# Varying a nanobody against a PDZ domain-containing protein

The surface this nanobody covers has a polar edge that offers hydrogen bonds and a lysine, beside a hydrophobic strand with an exposed tryptophan. The target is a PDZ domain-containing protein from Deuterostomia, possibly just one domain of it.

Target sequence: MDSFKVVLEGPAPWGFRLQGGKDFNVPLSISRLTPGGKAAQAGVSVGDWVLSIDGENAGGLTHIEAQNKIRACGERLSLGLSRAQPPQSKPQKLH

Starting nanobody: QVQLQESGGGLVQPGGSLRLSCAASGDIRNFWFSGWYRQSPGKQRELVATINSDGGTNHVYSVKGRFTISRENAKNAWYLQMNSLKPEDTGVYYCHALAKSNEVSWGQGTQVTVSS

Folding the sequences together gives this model.
């Protein structure tokens, strides 16, 4: 399973920055996390793709459209995310 | 659920070329983005190139001018032409897609090794 949902309790700030969007020809993703911020505490990672914002599909949004949808959330922000890497697996140690 | 399968990896000398292919089991006109990531041992998977639904492309700086992503809608496939390969290009290359339905798909990976 490579998608998951986090819910951040308001008010802003949410503790992340976005990058990408359709106008940049790359998927929306998390570019930065505030250390100890709401997004970091909720398990968001840098590089996570943003698939939905407040339950609405975000895959086709421009950068500013996505920022506007996030800004419109006041009391709660729901993010649908997907990890751009496979689930973290620890290297197996060969004996 | 859409399935992705890479092909075209292998062993090549520095300066050589390879062409990777990603075949999709569904209609790729339904994708917002198609692309390639790569992963070297001990490193995180990194973006290499993307192509969006309108044909716009993005290539990371380290491959710009050497790699070219392209798409063939009629074949439900996209490609990565890799020229002037360097040892640092060695890694597992994964194709990926973000569908308009919000479905995310990854291939299983194909090994590219650039070595003398």
């Amino acid at each position: 399973m490579d998608s998951f949902k986090v819910v951040l309790e308001g008010p802003a700030p949410w503790g992340f920055r976005l990058q990408g969007g359709k106008d940049f020809n790359v998927p929306l993703s998390i570019s930065r996390l505030t250390p100890g911020g709401k997004a970091a505490q909720a398990g968001v990672s840098v590089g996570d793709w943003v698939l939905s914002i407040d339950g609405e599909n975000a895959g086709g949004l421009t950068h500013i459209e996505a920022q506007n949808k996030i800004r419109a959330c006041g009391e709660r922000l729901s993010l649908g995310l997907s990890r751009a890497q496979p689930p973290q697996s620890k290297p197996q140690k060969l004996h | 659920q859409v399935q992705l399968q890479e092909s075209g990896g292998g062993l090549v000398q520095p300066g050589g070329s390879l062409r990777l292919s990603c075949a999709a089991s569904g209609d790729i006109r339904n994708f917002w983005f198609s692309g390639w990531y790569r992963q070297s041992p001990g490193k995180q998977r990194e973006l290499v190139a993307t192509i969006n639904s309108d044909g716009g492309t993005n290539h990371v700086y380290s491959v710009k001018g050497r790699f070219t992503i392209s798409r063939e809608n009629a074949k439900n496939a996209w490609y990565l032409q890799m020229n002037s390969l360097k040892p640092e290009d060695t890694g597992v290359y994964y194709c990926h897609a973000l569908a308009k339905s919000n479905e995310v798909s990854w291939g299983q990976g194909t090994q590219v090794t650039v070595s003398s």

Residues are numbered sequentially along each chain, not by an antibody scheme. The binder's CDR1 and CDR2 loops meet the target from Lys22 to Pro27. CDR3 lies over target Trp49 and Leu51, and framework residues reach target Ala84 to Pro86.

All structures and binding effects here come from computation, not experiment. Each variant is compared with the parent sequence, the best design so far. Mutations always refer to the binder.

## Phe33Met/Asn58Trp/Glu103Ser

Binder Phe33 rests on target Lys22 and Asn25 to Pro27. Asn58 hydrogen-bonds to the target's Phe24 backbone, and Glu103 has no lasting contact. Mutating all three leaves a much weaker predicted binder. No reliable pose emerges, so contacts cannot explain the loss, and the parent stays.

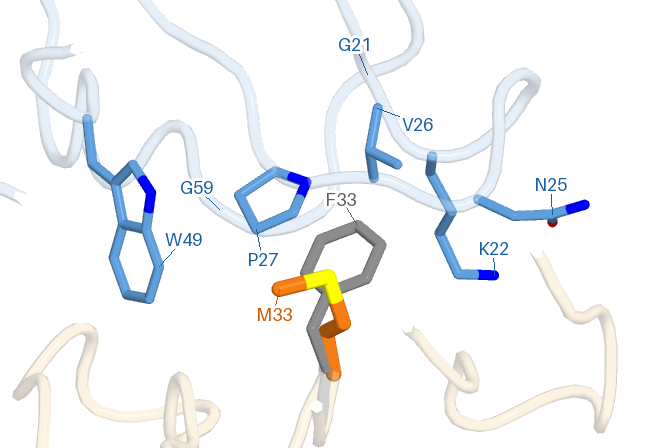
Phe33Met laid onto the parent's pose near target Lys22 and Asn25 to Pro27, with the old side chain gray, the new one orange and target residues blue. Dashes in these pictures mark polar contacts in a single prediction; the text follows the consensus of the predictions, so the two can differ.

## Asp54Gln/Asn58Phe/Ala97Thr

Binder Asp54 forms a salt bridge with target Lys22, Asn58 lies against target Asn25 and Val26, and Ala97 grazes target Trp49. What follows from mutating them is severe predicted impairment. The binder finds no dependable placement and the variant is dropped. Losing the charge at 54 may contribute.

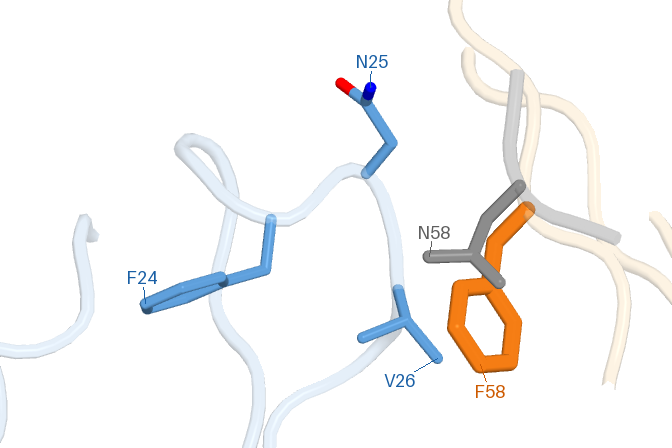
Asn58Phe beside target Phe24, Asn25 and Val26.

## Asn52Gln/Asn58Trp

In CDR2, Asn52 hydrogen-bonds to target Asn25, and Asn58 to the target's Phe24 backbone. The prediction for this pair is a probable improvement, and it becomes the parent sequence.

The longer Gln52 keeps the bond to Asn25 and also reaches the side chain and backbone of target Lys22. Trp58 gives up the Phe24 bond but lies on target Asn25 and Val26. Extra reach and a broad ring plausibly outweigh that loss, though their shares cannot be separated.

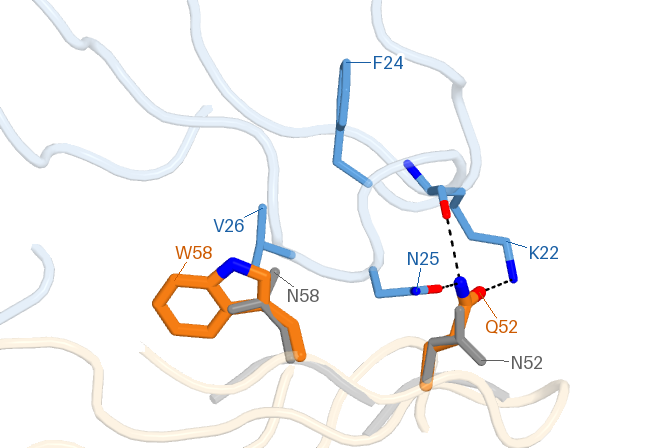
Asn52Gln and Asn58Trp with target Lys22 and Phe24 to Val26.

## Trp58Ile

Binder Trp58 covers target Asn25 and Val26. With isoleucine there, the interface is expected to become much weaker. Ile58 touches Asn25 but misses Val26, suggesting that hydrophobicity is insufficient without the ring's breadth. Tryptophan stays.

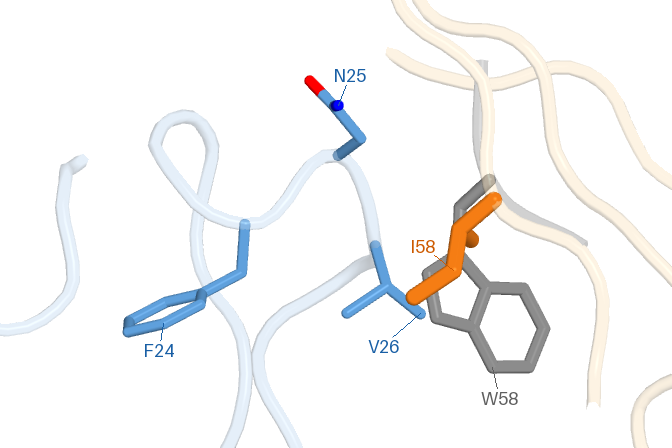
Trp58Ile next to target Phe24, Asn25 and Val26.

## Phe33Gly/Trp58Val

Binder Phe33 and Trp58 both press on target Asn25 and Val26. Replacing them sharply weakens predicted binding, and the variant is discarded. The pose is too uncertain to read, but shrinking both side chains probably leaves this loop poorly covered.

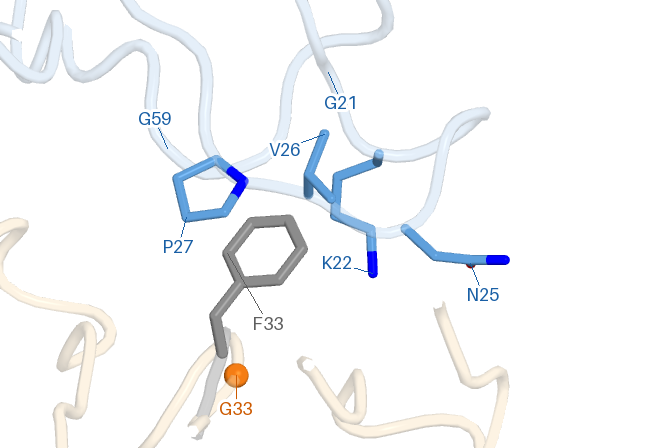
Phe33Gly laid onto the parent's pose, near target Lys22 and Asn25 to Pro27.

## Thr57Met/Asn102Ser/Val104Trp

The binder's Thr57 backbone bonds to target Asn25, Asn102 bonds to the target's Leu51 backbone, and Val104 sits on target Trp49 and Leu51. These mutations leave a far weaker binder in the model, so the parent stands. Crowding by Trp104 is conceivable, but there is no trustworthy pose to check.

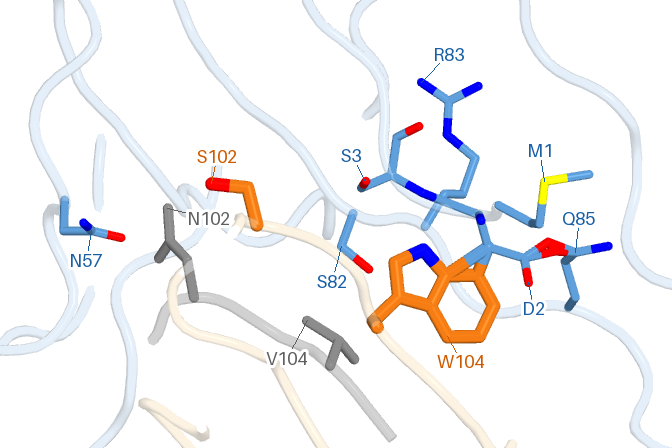
Val104Trp and Asn102Ser with target Met1 to Ser3, Asn57, Ser82 and Gln85.

## Phe33Tyr/Ala99Ser

Binder Phe33 lies along target Lys22 and Asn25 to Pro27, while Ala99 makes no consistent contact. The computed result of changing both is enhancement, and both mutations carry forward.

Tyr33 still covers Asn25 to Pro27 and adds hydrogen bonds to the target backbone at Lys22 and Val26. These may offset the contacts that binder Trp32 and Gln52 lose with Lys22. Ser99 stays clear of the target, although an indirect effect is possible.

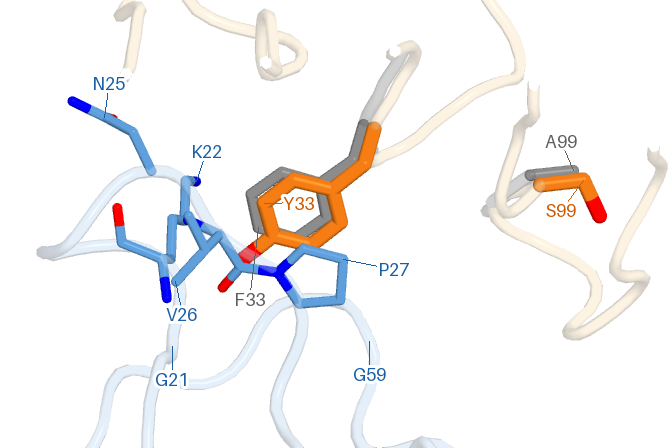
Phe33Tyr and Ala99Ser with target Lys22, Asn25 to Pro27 and Gly59.

## Trp32Asn/Thr50Ser/Asn102Arg

Binder Trp32 rests on target Gly59 and Gly60. Thr50 and Asn102 bond to the target backbone at Asn25 and Leu51, respectively. The prediction for this trio is a probable wash, and the parent is retained.

Asn32 keeps only Gly59, Ser50 preserves the hydroxyl and its bond, and Arg102 trades its bond for added packing on target Asn57. Gains and losses appear to cancel.

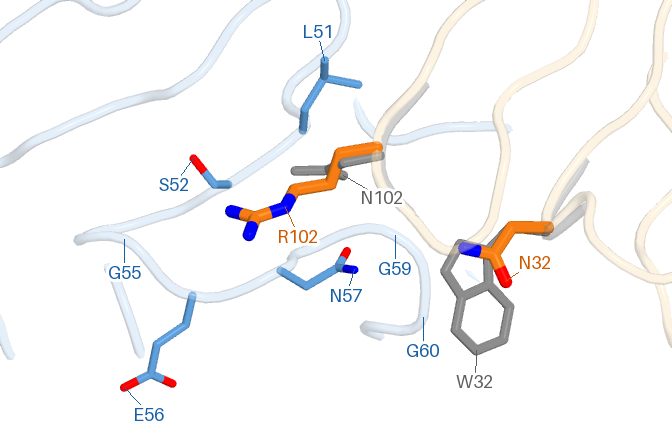
Asn102Arg and Trp32Asn near target Leu51, Asn57, Gly59 and Gly60.

## Trp32Glu/Tyr33Trp/Leu98Ser

Binder Trp32 covers target Gly59 and Gly60, Tyr33 bonds to the target's Lys22 and Val26 backbone, and Leu98 touches target Leu51. Under these mutations the modelled interface becomes much weaker, and they are set aside.

Glu32 misses Gly60, and Ser98 touches target Trp49 instead of Leu51. Trp33 bonds to the Gly59 backbone instead, while binder Gln52 loses its bonds to Lys22 and Asn25. The bulkier ring may disturb that polar network.

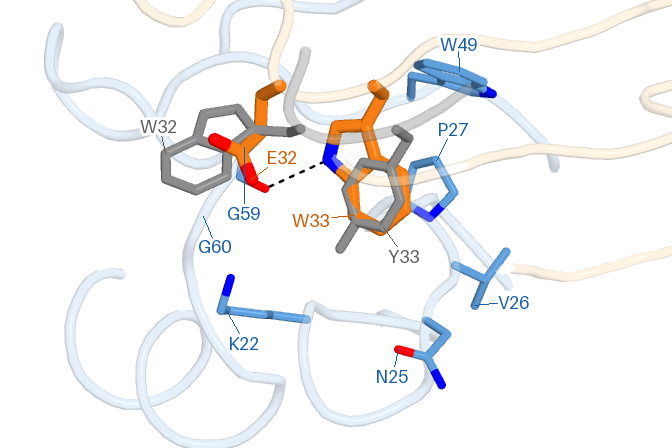
Tyr33Trp and Trp32Glu among target Lys22, Asn25 to Pro27, Trp49 and Gly59.

## Trp32Tyr/Tyr33Met/Asp54Glu

Binder Trp32 lies on target Gly59 and Gly60, Tyr33 covers target Asn25 to Pro27, and Asp54 now only brushes Asn25. Mutating them strengthens predicted binding, giving a new parent sequence.

Glu54, longer than aspartate, forms a salt bridge with target Lys22. Met33 keeps the loop covered without tyrosine's hydrogen bonds, and Tyr32 lies on target Asn57 and Gly59. Binder Leu98 spreads onto target Pro27 and Trp49, and the Ser99 backbone bonds to Asn57, though Asn102 leaves target Leu51. Both the charge pair and the repacking could contribute.

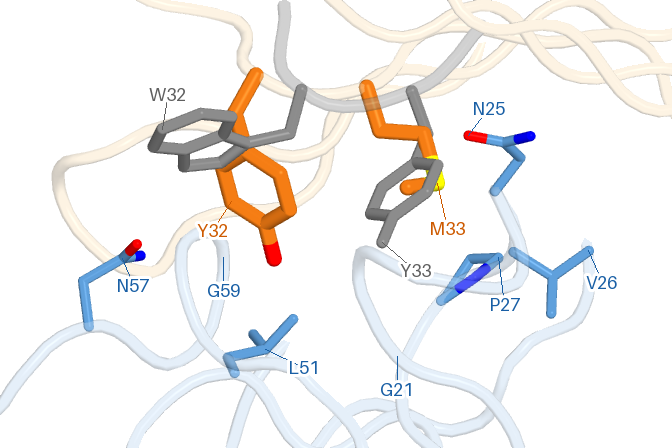
Tyr33Met and Trp32Tyr with target Asn25 to Pro27, Asn57 and Gly59.

## Gly56Thr/Leu98Tyr

Binder Gly56 skims target Asn25, and Leu98 nestles among target Pro27, Trp49 and Leu51. The pair leaves a much weaker predicted binder and is not kept.

Thr56 meets Asn25, and Tyr98 bonds to the target backbone at Leu51 and Gly59 but leaves Pro27. Binder Thr57 and Ser99 lose their backbone bonds, so the added bulk may displace both loops.

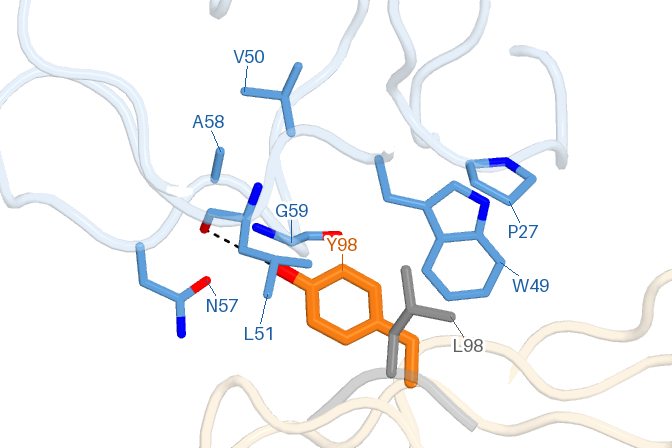
Leu98Tyr among target Pro27, Trp49, Leu51 and Gly59.

## Glu103Ser

Glu103, in CDR3, makes only glancing contact with target Leu51. What follows from serine here is predicted enhancement, and this variant becomes the parent.

Ser103 is just as peripheral, though framework Arg45 gains a hydrogen bond to target Gln85. Local contacts do not explain the gain; removing an unpaired charge near a hydrophobic surface is one possibility.

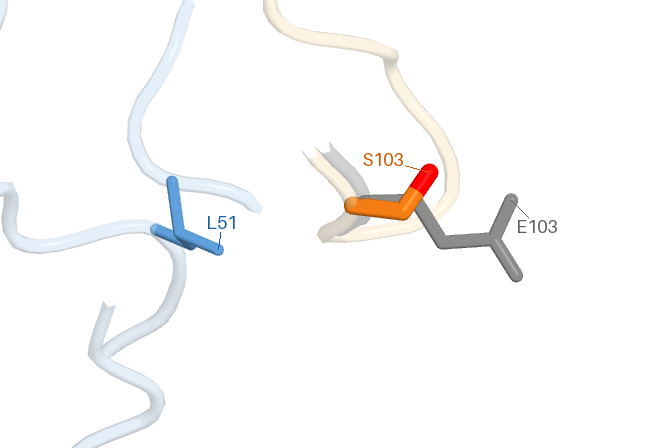
Glu103Ser beside target Leu51.

## Trp58Phe/His96Val

Binder Trp58 lies on target Asn25 and Val26, and His96 on target Trp49. The computed verdict on this pair is a probable large impairment, so the parent remains.

Both replacements keep those partners, but framework Tyr37 and Arg45 lose their bonds to target Ala84 and Gln85. Smaller side chains may seat the binder less snugly.

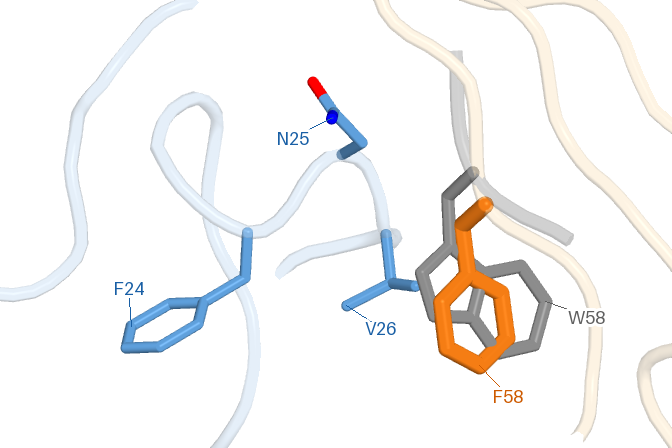
Trp58Phe against target Phe24, Asn25 and Val26.

## Gln52Asn/Trp58Asn

Binder Gln52 links target Lys22 and Asn25, while Trp58 covers Asn25 and Val26. With the starting asparagines restored, the interface is predicted to become far weaker, and the variant is dropped.

The pose shifts, and both asparagines merely touch Asn25. Binder Thr57 also loses its backbone bond, suggesting that the larger pair holds CDR2 in place.

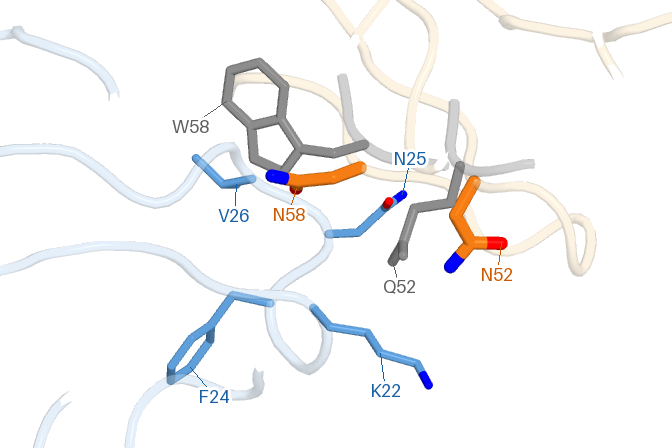
Gln52Asn and Trp58Asn near target Lys22 and Phe24 to Val26.

## Met33Phe/Gln52Asn/Val104Ala

Binder Met33 covers target Asn25 to Pro27, Gln52 reaches the target's Lys22 backbone, and Val104 spans target Trp49 and Leu51. The three mutations greatly weaken modelled binding and are not adopted.

Phe33 keeps the same partners, but Asn52 falls short of Lys22 and Ala104 misses Leu51. Lost reach at either site could be responsible.

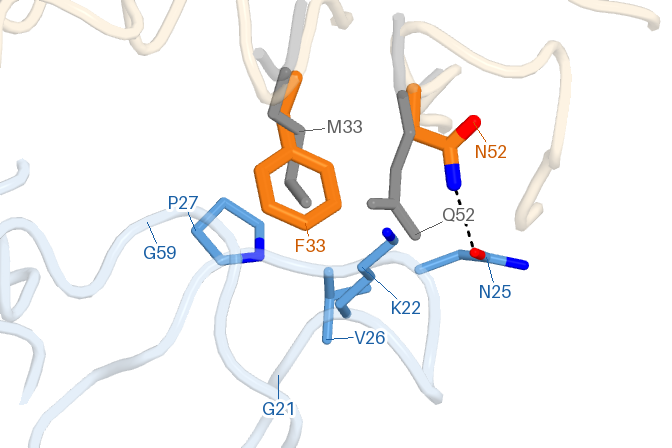
Met33Phe and Gln52Asn with target Lys22 and Asn25 to Pro27.

## Leu98Gly/Ser103Tyr

Binder Leu98 sits among target Pro27, Trp49 and Leu51, while Ser103 hardly meets Leu51. Mutating both leaves a binder expected to be much weaker, and the parent stays.

Gly98 only grazes Trp49, and Tyr103 touches target Met1. The vacated hydrophobic patch is the likelier cost.

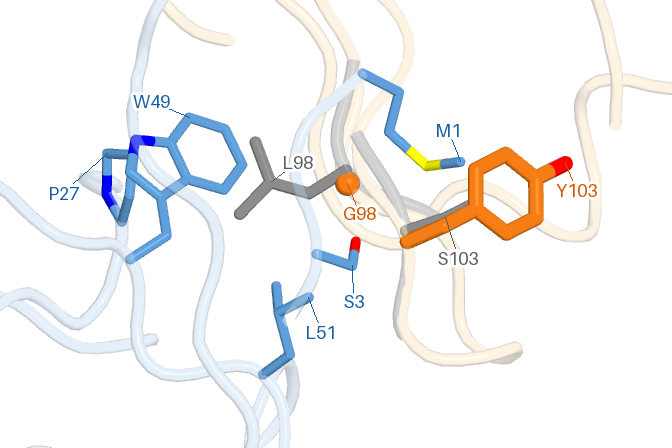
Leu98Gly and Ser103Tyr with target Met1, Pro27, Trp49 and Leu51.

## Met33Phe/Trp58Asn

Binder Met33 and Trp58 share target Asn25 and Val26. The predicted consequence of reverting both is heavy impairment, so neither mutation is kept.

Phe33 covers the same residues and Asn58 regains its bond to the target's Phe24 backbone, but framework bonds to target Ala84 and Gln85 disappear. The recovered bond may be a poor substitute for tryptophan's surface.

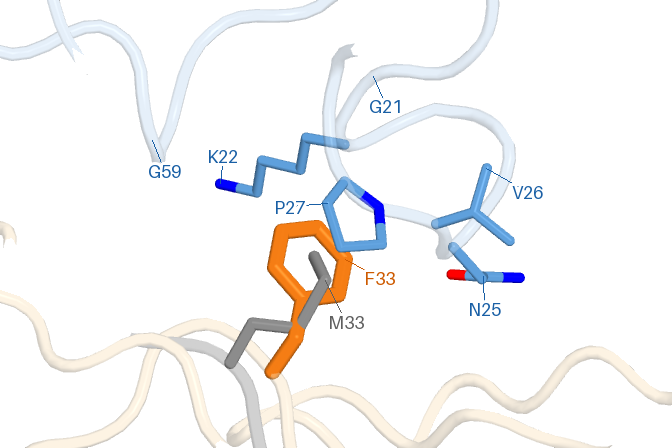
Met33Phe near target Lys22 and Asn25 to Pro27.

## Tyr32Trp/Leu98Met

Binder Tyr32 touches target Asn57 and Gly59, and Leu98 touches target Pro27, Trp49 and Leu51. The prediction is a probable steep impairment, and the parent is unchanged.

Trp32 trades Asn57 for target Lys22 and Gly60, and Met98 misses Leu51. Binder Ser99 and Asn102 lose their bonds to Asn57, which may loosen CDR3.

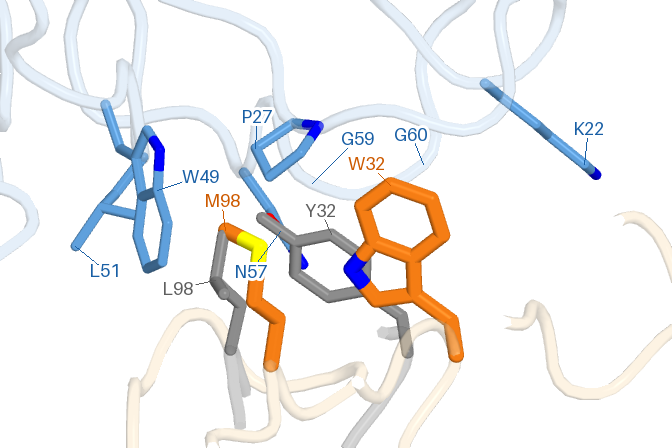
Leu98Met and Tyr32Trp among target Lys22, Pro27, Trp49, Leu51 and Asn57.

## Thr57Val/Leu98Trp/Ser103Glu

The binder's Thr57 backbone bonds to target Asn25, Leu98 occupies the patch around target Trp49, and Ser103 skims target Leu51. Under these mutations the computed interface becomes much weaker, and the parent holds.

Val57 keeps the backbone bond. Trp98 extends to target Val50, Ala58 and Gly59, yet binder Tyr32 leaves target Asn57 and Met33 leaves Asn25, hinting at crowding. The restored Glu103, without a stable partner, also undoes an earlier gain.

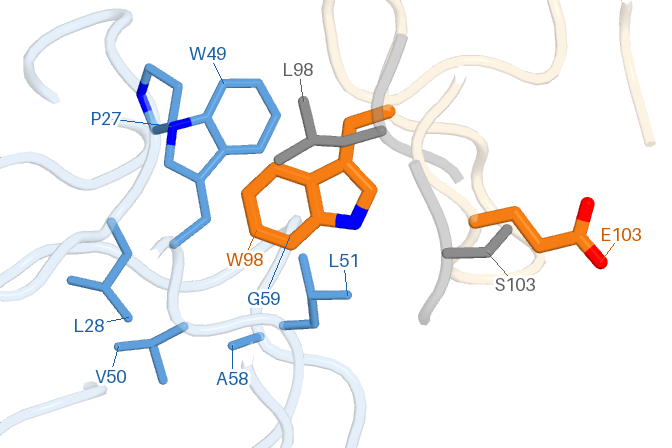
Leu98Trp and Ser103Glu with target Pro27, Trp49 to Leu51 and Gly59.

## What this target wants from a binder

The best design carries Trp32Tyr/Phe33Met/Asn52Gln/Asp54Glu/Asn58Trp/Ala99Ser/Glu103Ser. It has a confidently modelled interface and is predicted to bind far better than the starting nanobody.

Final sequence: QVQLQESGGGLVQPGGSLRLSCAASGDIRNFYMSGWYRQSPGKQRELVATIQSEGGTWHVYSVKGRFTISRENAKNAWYLQMNSLKPEDTGVYYCHALSKSNSVSWGQGTQVTVSS

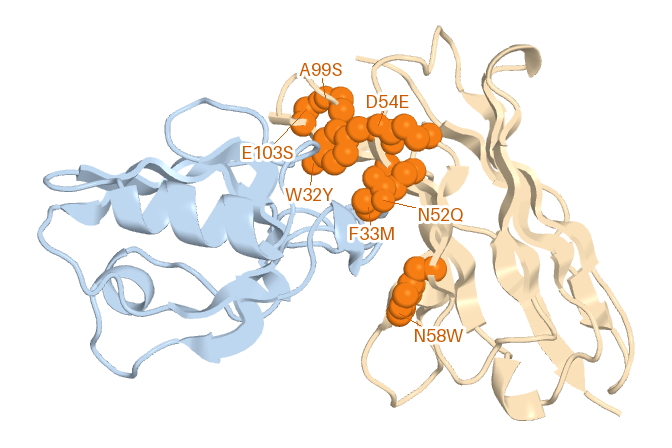
The whole final complex, with the target pale blue, the binder pale orange and side chains that differ from the start as orange spheres.

Around target Lys22 to Pro27, the predictions favor reach and coverage: binder Gln52 for hydrogen bonds, Glu54 for the salt bridge, Met33 along the loop and a broad Trp58 over Asn25 and Val26. Met33 and Trp58 depend on context, since both also appear, with Ser103, in a poorly scoring variant of the starting sequence.

Over target Trp49 and Leu51, they favor medium-sized hydrophobic side chains at binder Leu98 and Val104, alongside His96. Binder Tyr32, the Ser99 backbone and Asn102 engage target Asn57, while framework Tyr37, Arg45 and Trp106 hold target Ala84 to Pro87. Serine is preferred to glutamate at binder position 103.

The predictions argue against a smaller residue at binder position 58, a shorter one at 52, and either a gap or an aromatic ring at 98. Only the evidence at 58 and 103 includes single mutations, so the other preferences are less certain.